# Designing a minibinder against a VanZ family protein

The target is a VanZ family protein from a Planctomycetales bacterium.

Target sequence: MRKREPKTVIAGGPKATDVRLSREWLRRLLPFVFGIWLLSIFGTSSTVVRPNEFFRLIQQAFQLDENALQGFQVFWGAAWLLIVKGWHFTEFAVLLLLCVGTLRRLTGSLSPTKILAAALFCIAFAASDEWHQTFIPDRFGTLWDVGVDSLGVSLATWWCLRRLPRRN

Starting minibinder: DDYFKKYFKDFLKLFFGDGFDDDDEFDLIYSMIDFPFFFAKYFVEDFAEKLGLSDDEVDLLIIIMMFFFR

A model of the two together, with the target as the first chain:
């Protein structure tokens, strides 16, 4: 009888019940967050920003004089690979964590098989996303980018497998 | 301002339960996910100081750098 109304029963101490219900809403939102993350990866990989347009955007947004702009251009030439490829790594590590979480939410449990299936999905998505980029004239997709994305997936997969709950 | 870190921690607790030793294991995976943001902030610090940018404005610059050239 009282199973459906634990929060109304706990009228004198609603905090514990409210925290649990907030976490239930986070569980419900997870597949949507996963979908939004997928769409953001695909959407940002579909856009083209040319180097001089990027430098003009930065110059205007931050009011750089010519000396400061030249300094930024030298910095970017030296550092862009680490920053951009590092973000690929992070994006796909997070994608794997969201995919595993969505699988747990939809199927009720986690197992090494489910984690590895999520990894294969994320790597397949990385490969398809880079292949899609080869059809965009000013976009450049490479197998090297798939490798970086796969490293992000692999790290997150390793972390998930280490942390797999034995009893739950 | 560390709203992402808080939500990421809540997300991990939902899926891996209370059984993870949360501060050490969370710090490990968070550091590995956060490193490109950390390095980007390190590299742009001189330009941010010249311009007097707030921490929020520095974060915006880093997001522009990462998302516009993805």
């Amino acid at each position: 009888m009282r199973k459906r109304e634990p929060k109304t029963v706990i009228a004198g101490g609603p905090k514990a019940t409210d925290v649990r219900l907030s976490r239930e809403w986070l569980r419900r939102l997870l597949p949507f967050v996963f979908g939004i993350w997928l769409l953001s990866i695909f959407g940002t990989s579909s856009t083209v920003v040319r180097p001089n347009e990027f430098f003009r955007l930065i110059q205007q947004a931050f009011q750089l004089d010519e000396n400061a702009l030249q300094g930024f251009q030298v910095f970017w030439g030296a550092a862009w690979l680490l920053i951009v490829k590092g973000w690929h790594f992070t994006e796909f590590a997070v994608l794997l964590l969201l995919c595993v979480g969505t699988l747990r939410r939809l199927t009720g449990s986690l197992s090494p098989t489910k984690i590895l299936a999520a990894a294969l999905f994320c790597i397949a998505f990385a490969a398809s996303d880079e292949w899609h980029q080869t059809f965009i004239p000013d976009r450049f997709g490479t197998l090297w980018d798939v490798g970086v994305d796969s490293l992000g997936v692999s790290l997150a997969t390793w972390w998930c497998l280490r942390r797999l709950p034995r009893r739950n | 301002d560390d709203y992402f870190k808080k939500y990421f921690k809540d997300f991990l607790k939902l899926f891996f339960g209370d059984g993870f030793d949360d501060d050490d294991e969370f710090d490990l995976i968070y550091s590995m996910i956060d490193f490109p943001f950390f390095f980007a902030k390190y590299f742009v610090e001189d330009f941010a100081e010249k311009l007097g940018l707030s921490d929020d404005e520095v974060d915006l610059l880093i997001i522009i750098m990462m998302f516009f050239f993805r």

Every structure and binding outcome here is predicted by computation, not measured.

## The binder's second helix and C-terminal tail

With F43->H + F69->Y, predicted binding holds steady, so the starting sequence remains the working design. In the binder's second helix, H43 keeps the phenylalanine's contact with target F75 but loses A79. In the tail, Y69 still lies against target F54 and W76 but leaves P51. Both positions seem to tolerate a more polar ring.

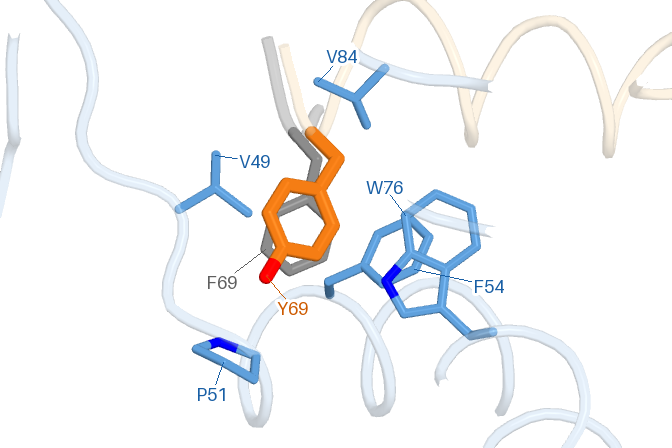
F69->Y near target P51, F54 and W76, with the old side chain gray, the new one orange and target residues blue. Each close-up shows one of several predicted models, with close polar atoms joined by dashes; some don't hold up in repeat predictions, and the text doesn't count them.

After I33->K + L51->M, the predicted affinity is lower, and the mutant cannot be placed reliably on the target. Both sites are in the second helix: I33 rests on target T90 and V94, with a backbone hydrogen bond to T90, and L51 touches target L64. A charge on a largely nonpolar surface is the likelier problem, though neither mutation is tested alone.

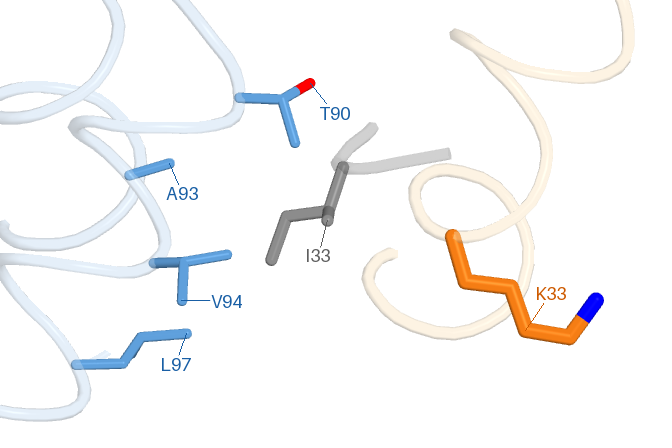
I33->K laid onto the earlier design's pose, near target T90, A93, V94 and L97.

The short version for F68->V + R70->V: likely no change in binding. V68 keeps target V49 and F54 but no longer reaches L57. The binder's terminal arginine forms salt bridges with target E91 and D129 and lies against T44, W87 and H88, whereas valine only grazes this site. The arginine also sits near the positive target R139, so repulsion may offset what its salt bridges offer.

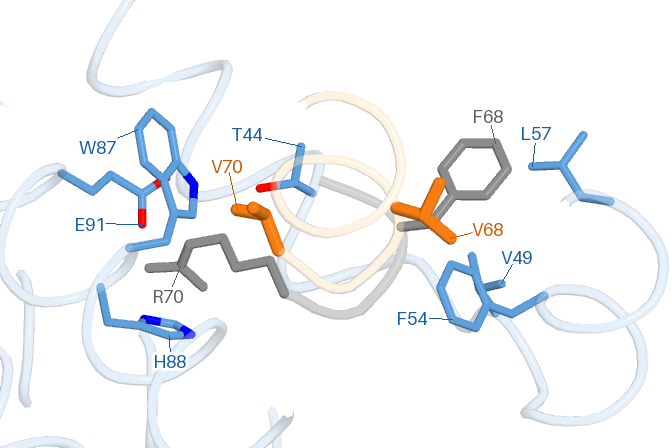
F68->V + R70->V among target V49, F54, L57, W87 and E91.

If I33->G + F47->L is made, binding is likely to be poorer, and no dependable placement emerges. Glycine removes the side chain that covers target T90 and V94, and it tends to destabilize helices. Leucine replaces the ring that meets target F72. Either could matter, but this is another weaker mutant that lacks the binder's I33.

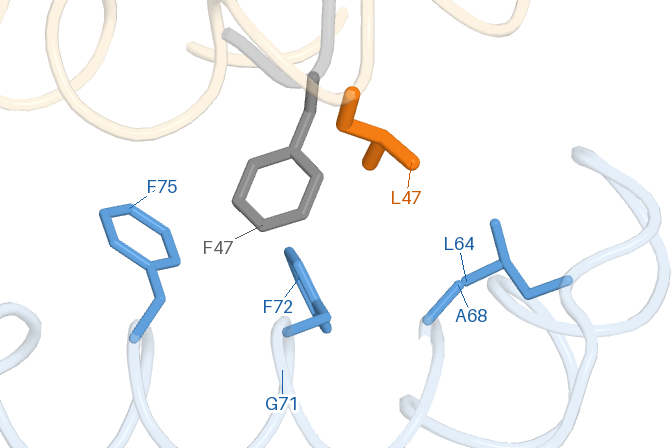
F47->L near target A68, G71, F72 and F75.

With L14->M + M32->F + F69->Y, modelled binding stays about level. In the first helix, M14 keeps target L26 and R27, trades R23 for L30, and makes a backbone hydrogen bond to R104. The binder's F32 adds target F89 to its contact with L155. This time Y69 leaves target P51, F54 and W76 and only brushes V84, H88 and R139, which suggests that the tail is loosely anchored.

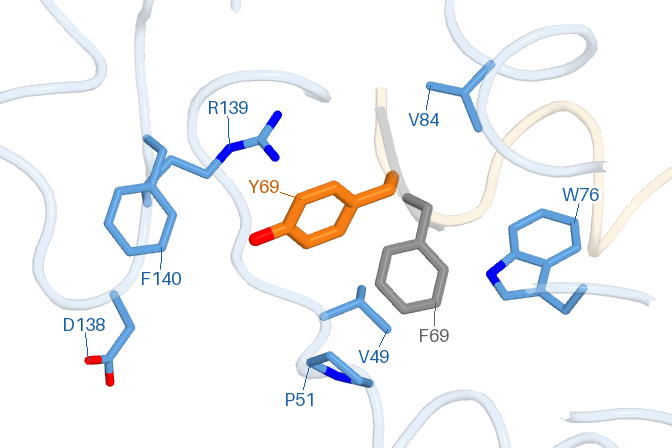
F69->Y with target P51, W76, V84 and R139.

After E57->R + F68->H, the predicted affinity is about the same. In the third helix, E57 hardly reaches target F62, while arginine lies against it and hydrogen-bonds to the backbone of target A61. H68 keeps target V49 but loses F54 and L57. A gain may cancel a loss, or neither may matter much.

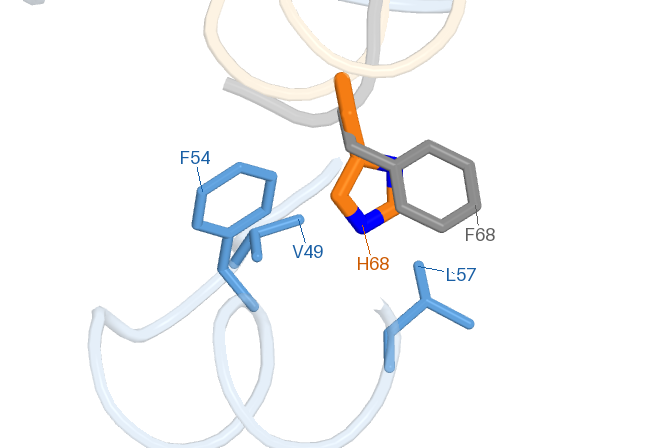
F68->H beside target V49, F54 and L57.

The short version for L12->K + R70->G: binding is likely unchanged. K12 gives up the leucine's contact with target W159. G70 cannot form salt bridges, but its backbone hydrogen-bonds to target H88 and R139. The binder also repositions, with its first helix leaving target L97 and its F15 meeting target L155 and W158. Again the terminal arginine looks dispensable.

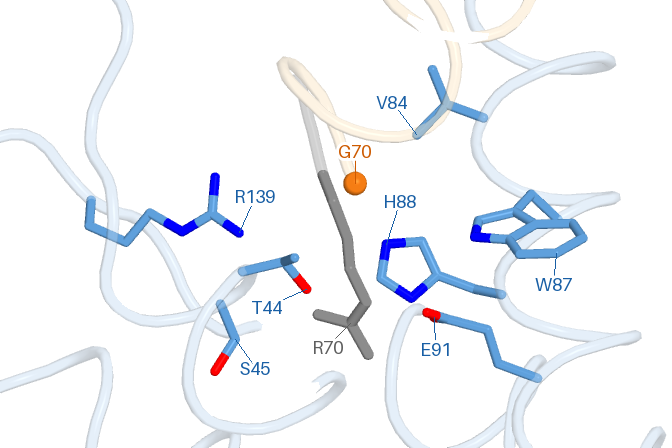
R70->G near target T44, W87, H88, E91 and R139.

If E25->L + R70->Q is made, binding is likely to be better, and this mutant becomes the working design. In the second helix, E25 has a salt bridge with target R162 and a backbone hydrogen bond to W159. Leucine instead settles against target L97, a good nonpolar match. Q70 touches target T44 and hydrogen-bonds to H88 and, through backbone, R139, without bringing like charges together.

The first helix moves much as it does in the previous mutant, so that move alone probably does not explain the gain. Since other replacements of R70 come out even, L25 is a plausible contributor, though it is not isolated.

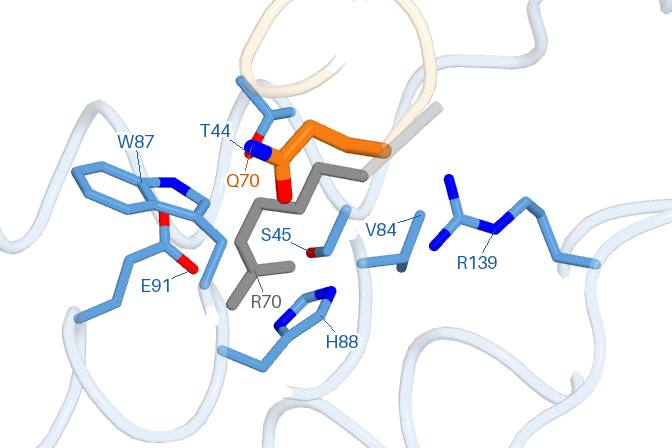
R70->Q near target T44, W87, H88, E91 and R139.

## Around the binder's first loop and along its second helix

With G19->E + D22->Q + F47->Y, predicted binding holds level, and the mutations are not kept. In the first loop, E19 swaps a backbone hydrogen bond with target R163 for contact and a hydrogen bond with L110. Q22 loses the aspartate's salt bridges to target R27 and R104. Y47 keeps target F72, adds G71 and hydrogen-bonds to the backbone of A68. These gains may balance the losses, although the binder also shifts, bringing its first helix to target L30.

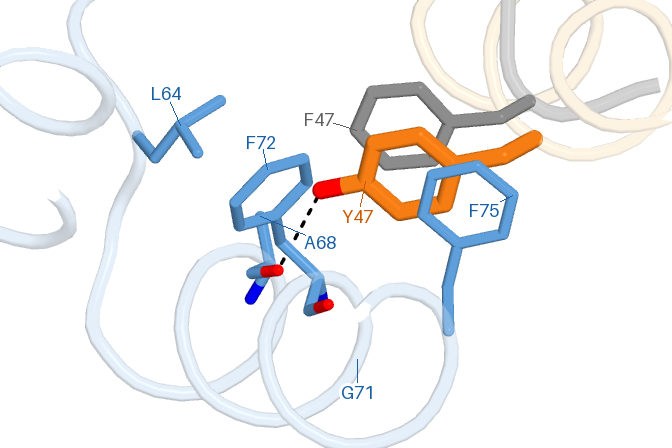
F47->Y against target A68, G71 and F72.

After L14->A + D22->E, the expected affinity is lower, with no trustworthy placement of the binder. In the working design, L14 makes only a backbone hydrogen bond to target R163, which alanine could also make. Glutamate keeps the charge that pairs D22 with target R27 and R104. The contacts do not explain this result.

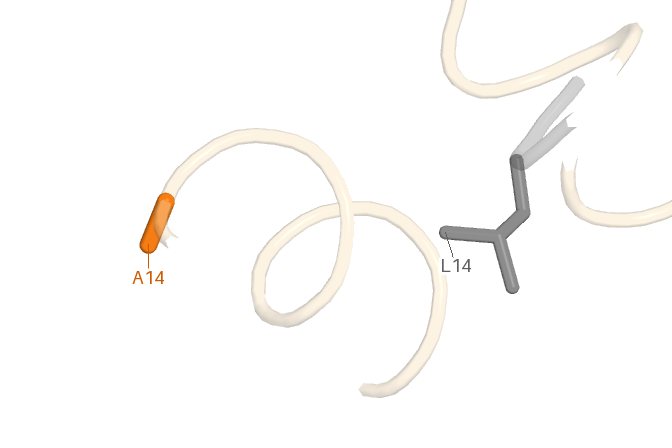
L14->A laid onto the earlier design's pose, with no target residue close enough to draw.

The short version for L28->Q + L53->F: likely much better binding. Both mutations enter the working design. Q28, in the second helix, keeps the leucine's contacts with target L97 and W159 and adds a hydrogen bond to W159. Glutamine suits such a spot because its carbon stem can lie against nonpolar groups while its amide pairs with the tryptophan.

In the loop after that helix, F53 keeps target F62 and also reaches F72, as a larger ring can. Nearby, the binder's L51 gains target F72 and its L61 gains W76, while its L60 and L61 leave F62. The improvement cannot be divided between the two mutations.

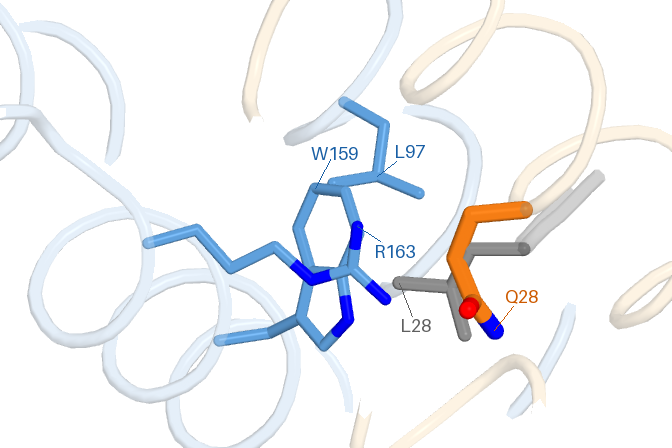
L28->Q with target L97, W159 and R163.

If D21->S + F43->L + F69->H is made, binding is likely to improve further, and all three are carried forward. Loop position 21 hardly touches target R104 before or after. L43 moves from target A79 and L82 to F75 and I83, still a nonpolar pairing.

H69 gives up the phenylalanine's contacts with target P51, F54, W76 and W80. It instead hydrogen-bonds to the backbone of target T44 and pairs backbone to backbone with V49, which may fix the tail more precisely. Elsewhere, the binder's L60 and L61 return to target F62, its F53 leaves F72, and its F15 gains a backbone hydrogen bond to R163.

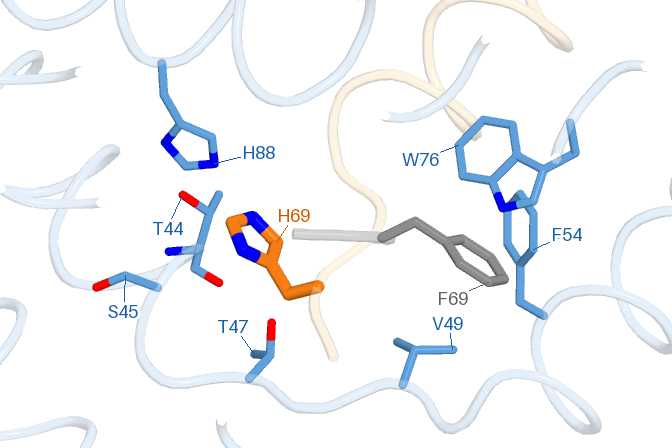
F69->H among target T44, V49, F54 and W76.

## The faces that meet target R27, W159 and W87

With F26->V + Q28->F + D59->N, predicted binding weakens sharply, so the working design stands. The binder's F26 spreads across target R23, L26, R27 and L30, while valine holds none of them. F28 keeps target L97 and W159 and adds L155 and A156, but cannot make the glutamine's hydrogen bond. Position 59 stays clear of the target. The binder shifts, and its F15 leaves target L155 and W158. The lost ring and the lost amide are both plausible causes.

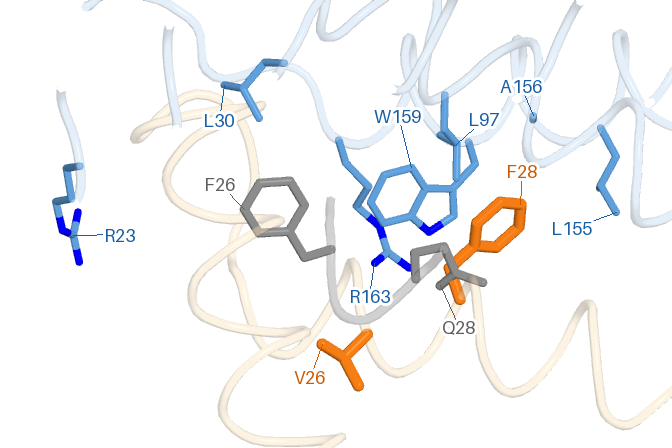
F26->V + Q28->F with target R23, L30, L97, L155 and W159.

After F20->L + F39->L, the modelled affinity is lower. The binder's F20 reaches from the first loop to target V100, L110, W159, C160, R163 and L164. Leucine keeps all but V100, and L39 still meets target L82. The binder's F15 also loses backbone hydrogen bonds to target W159 and R163, although new contacts form nearby. The smaller side chain at 20 may seat this region less well.

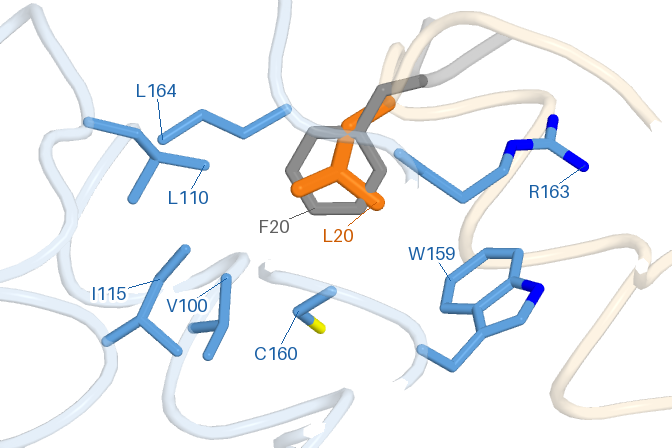
F20->L among target V100, L110, W159, C160, R163 and L164.

The short version for D23->Q + F26->E: likely worse binding. Q23 gives up the aspartate's salt bridge to target R23. E26 forms one with target R27 but loses the ring's contacts with R23, L26 and L30. Although arginines flank this patch, it appears to prefer a ring that can cover both their carbon stems and the leucines.

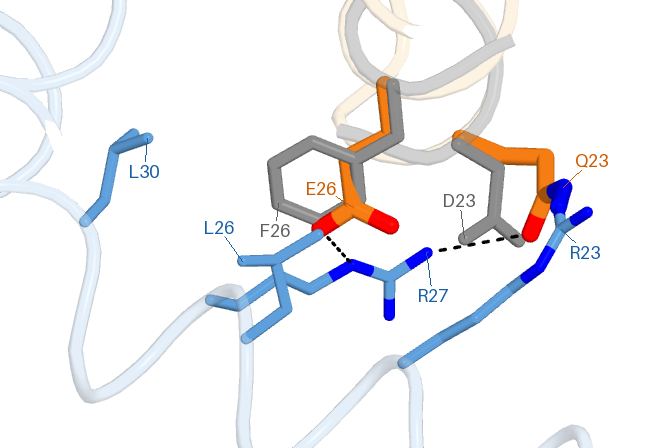
D23->Q + F26->E facing target R23, L26, R27 and L30.

If P36->G + E57->Q is made, binding is likely to be poorer. The binder's P36 sits within the second helix, against target W87 and T90, whereas glycine only skims T90. Q57 keeps the contact with target F62. The proline is therefore the stronger suspect, since its ring supplies both nonpolar surface and rigidity.

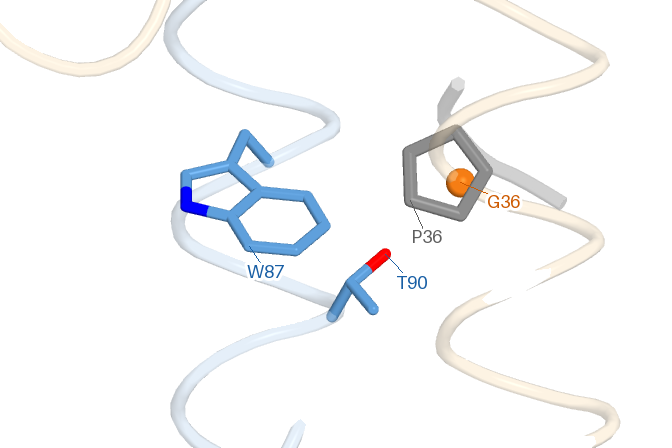
P36->G beside target W87 and T90.

With F20->D + Q28->F + L60->K, predicted binding weakens greatly. D20 loses all of the phenylalanine's contacts, as might be expected of a short, charged side chain at a mostly nonpolar site. F28 again touches target L97 and W159 without the hydrogen bond, while K60 still lies against target F62. Both of the steepest drops include Q28->F, but each also removes an extensively engaged phenylalanine, so the cause remains uncertain.

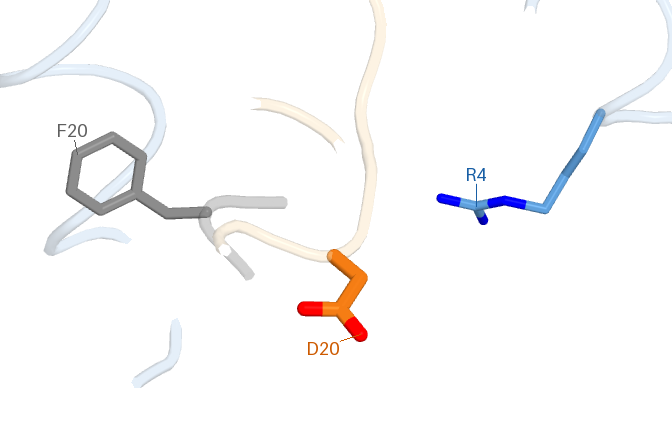
F20->D with the old binder laid onto the new pose, and target R4 drawn.

## The whole interface

The best design carries D21->S + E25->L + L28->Q + F43->L + L53->F + F69->H + R70->Q. It is predicted to bind far better than the starting sequence, with a confidently modelled interface.

Final sequence: DDYFKKYFKDFLKLFFGDGFSDDDLFDQIYSMIDFPFFFAKYLVEDFAEKLGFSDDEVDLLIIIMMFFHQ

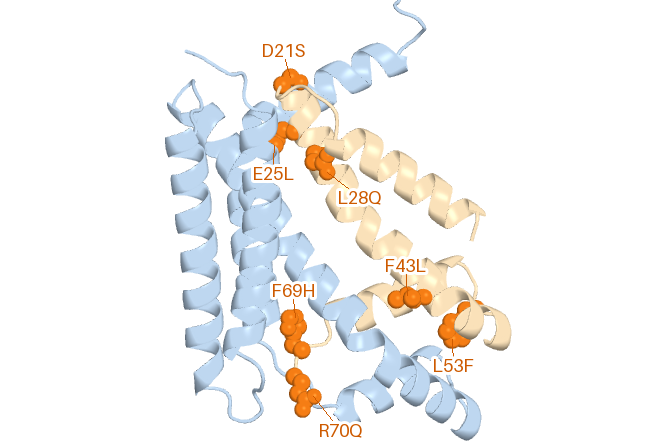
The final complex, with the target pale blue, the binder pale orange and side chains that differ from the start as orange spheres.

The predictions favor broad nonpolar coverage of the target's helices, with well-placed hydrogen bonds. Because mutations always arrive in groups, each preference is an inference.

At one end, they favor large rings at binder position 20, in the site formed by target V100, L110 and W159, and at 26, across target L26 and L30. Leucine at 25 suits target L97, and glutamine at 28 offers target W159 both contact and a hydrogen bond. The binder's first loop addresses target R163 through its backbone, while binder aspartates 22, 23 and 27 pair with target R23, R27 and R104.

In the middle, the predictions favor keeping the binder's I33 and P36 against target W87, T90 and V94. Farther along, target F62, F72 and F75 are met by nonpolar binder side chains, including L43, F53, L61 and M65, and by a ring at 47. The tail is more forgiving: histidine at 69 can bond to the target's backbone, and position 70 needs no positive charge.

The changes to avoid are those that recur in, or most plausibly explain, mutants predicted to bind less well: smaller or charged side chains at binder positions 20, 26 and 33, glycine at 36, and phenylalanine in place of the glutamine at 28.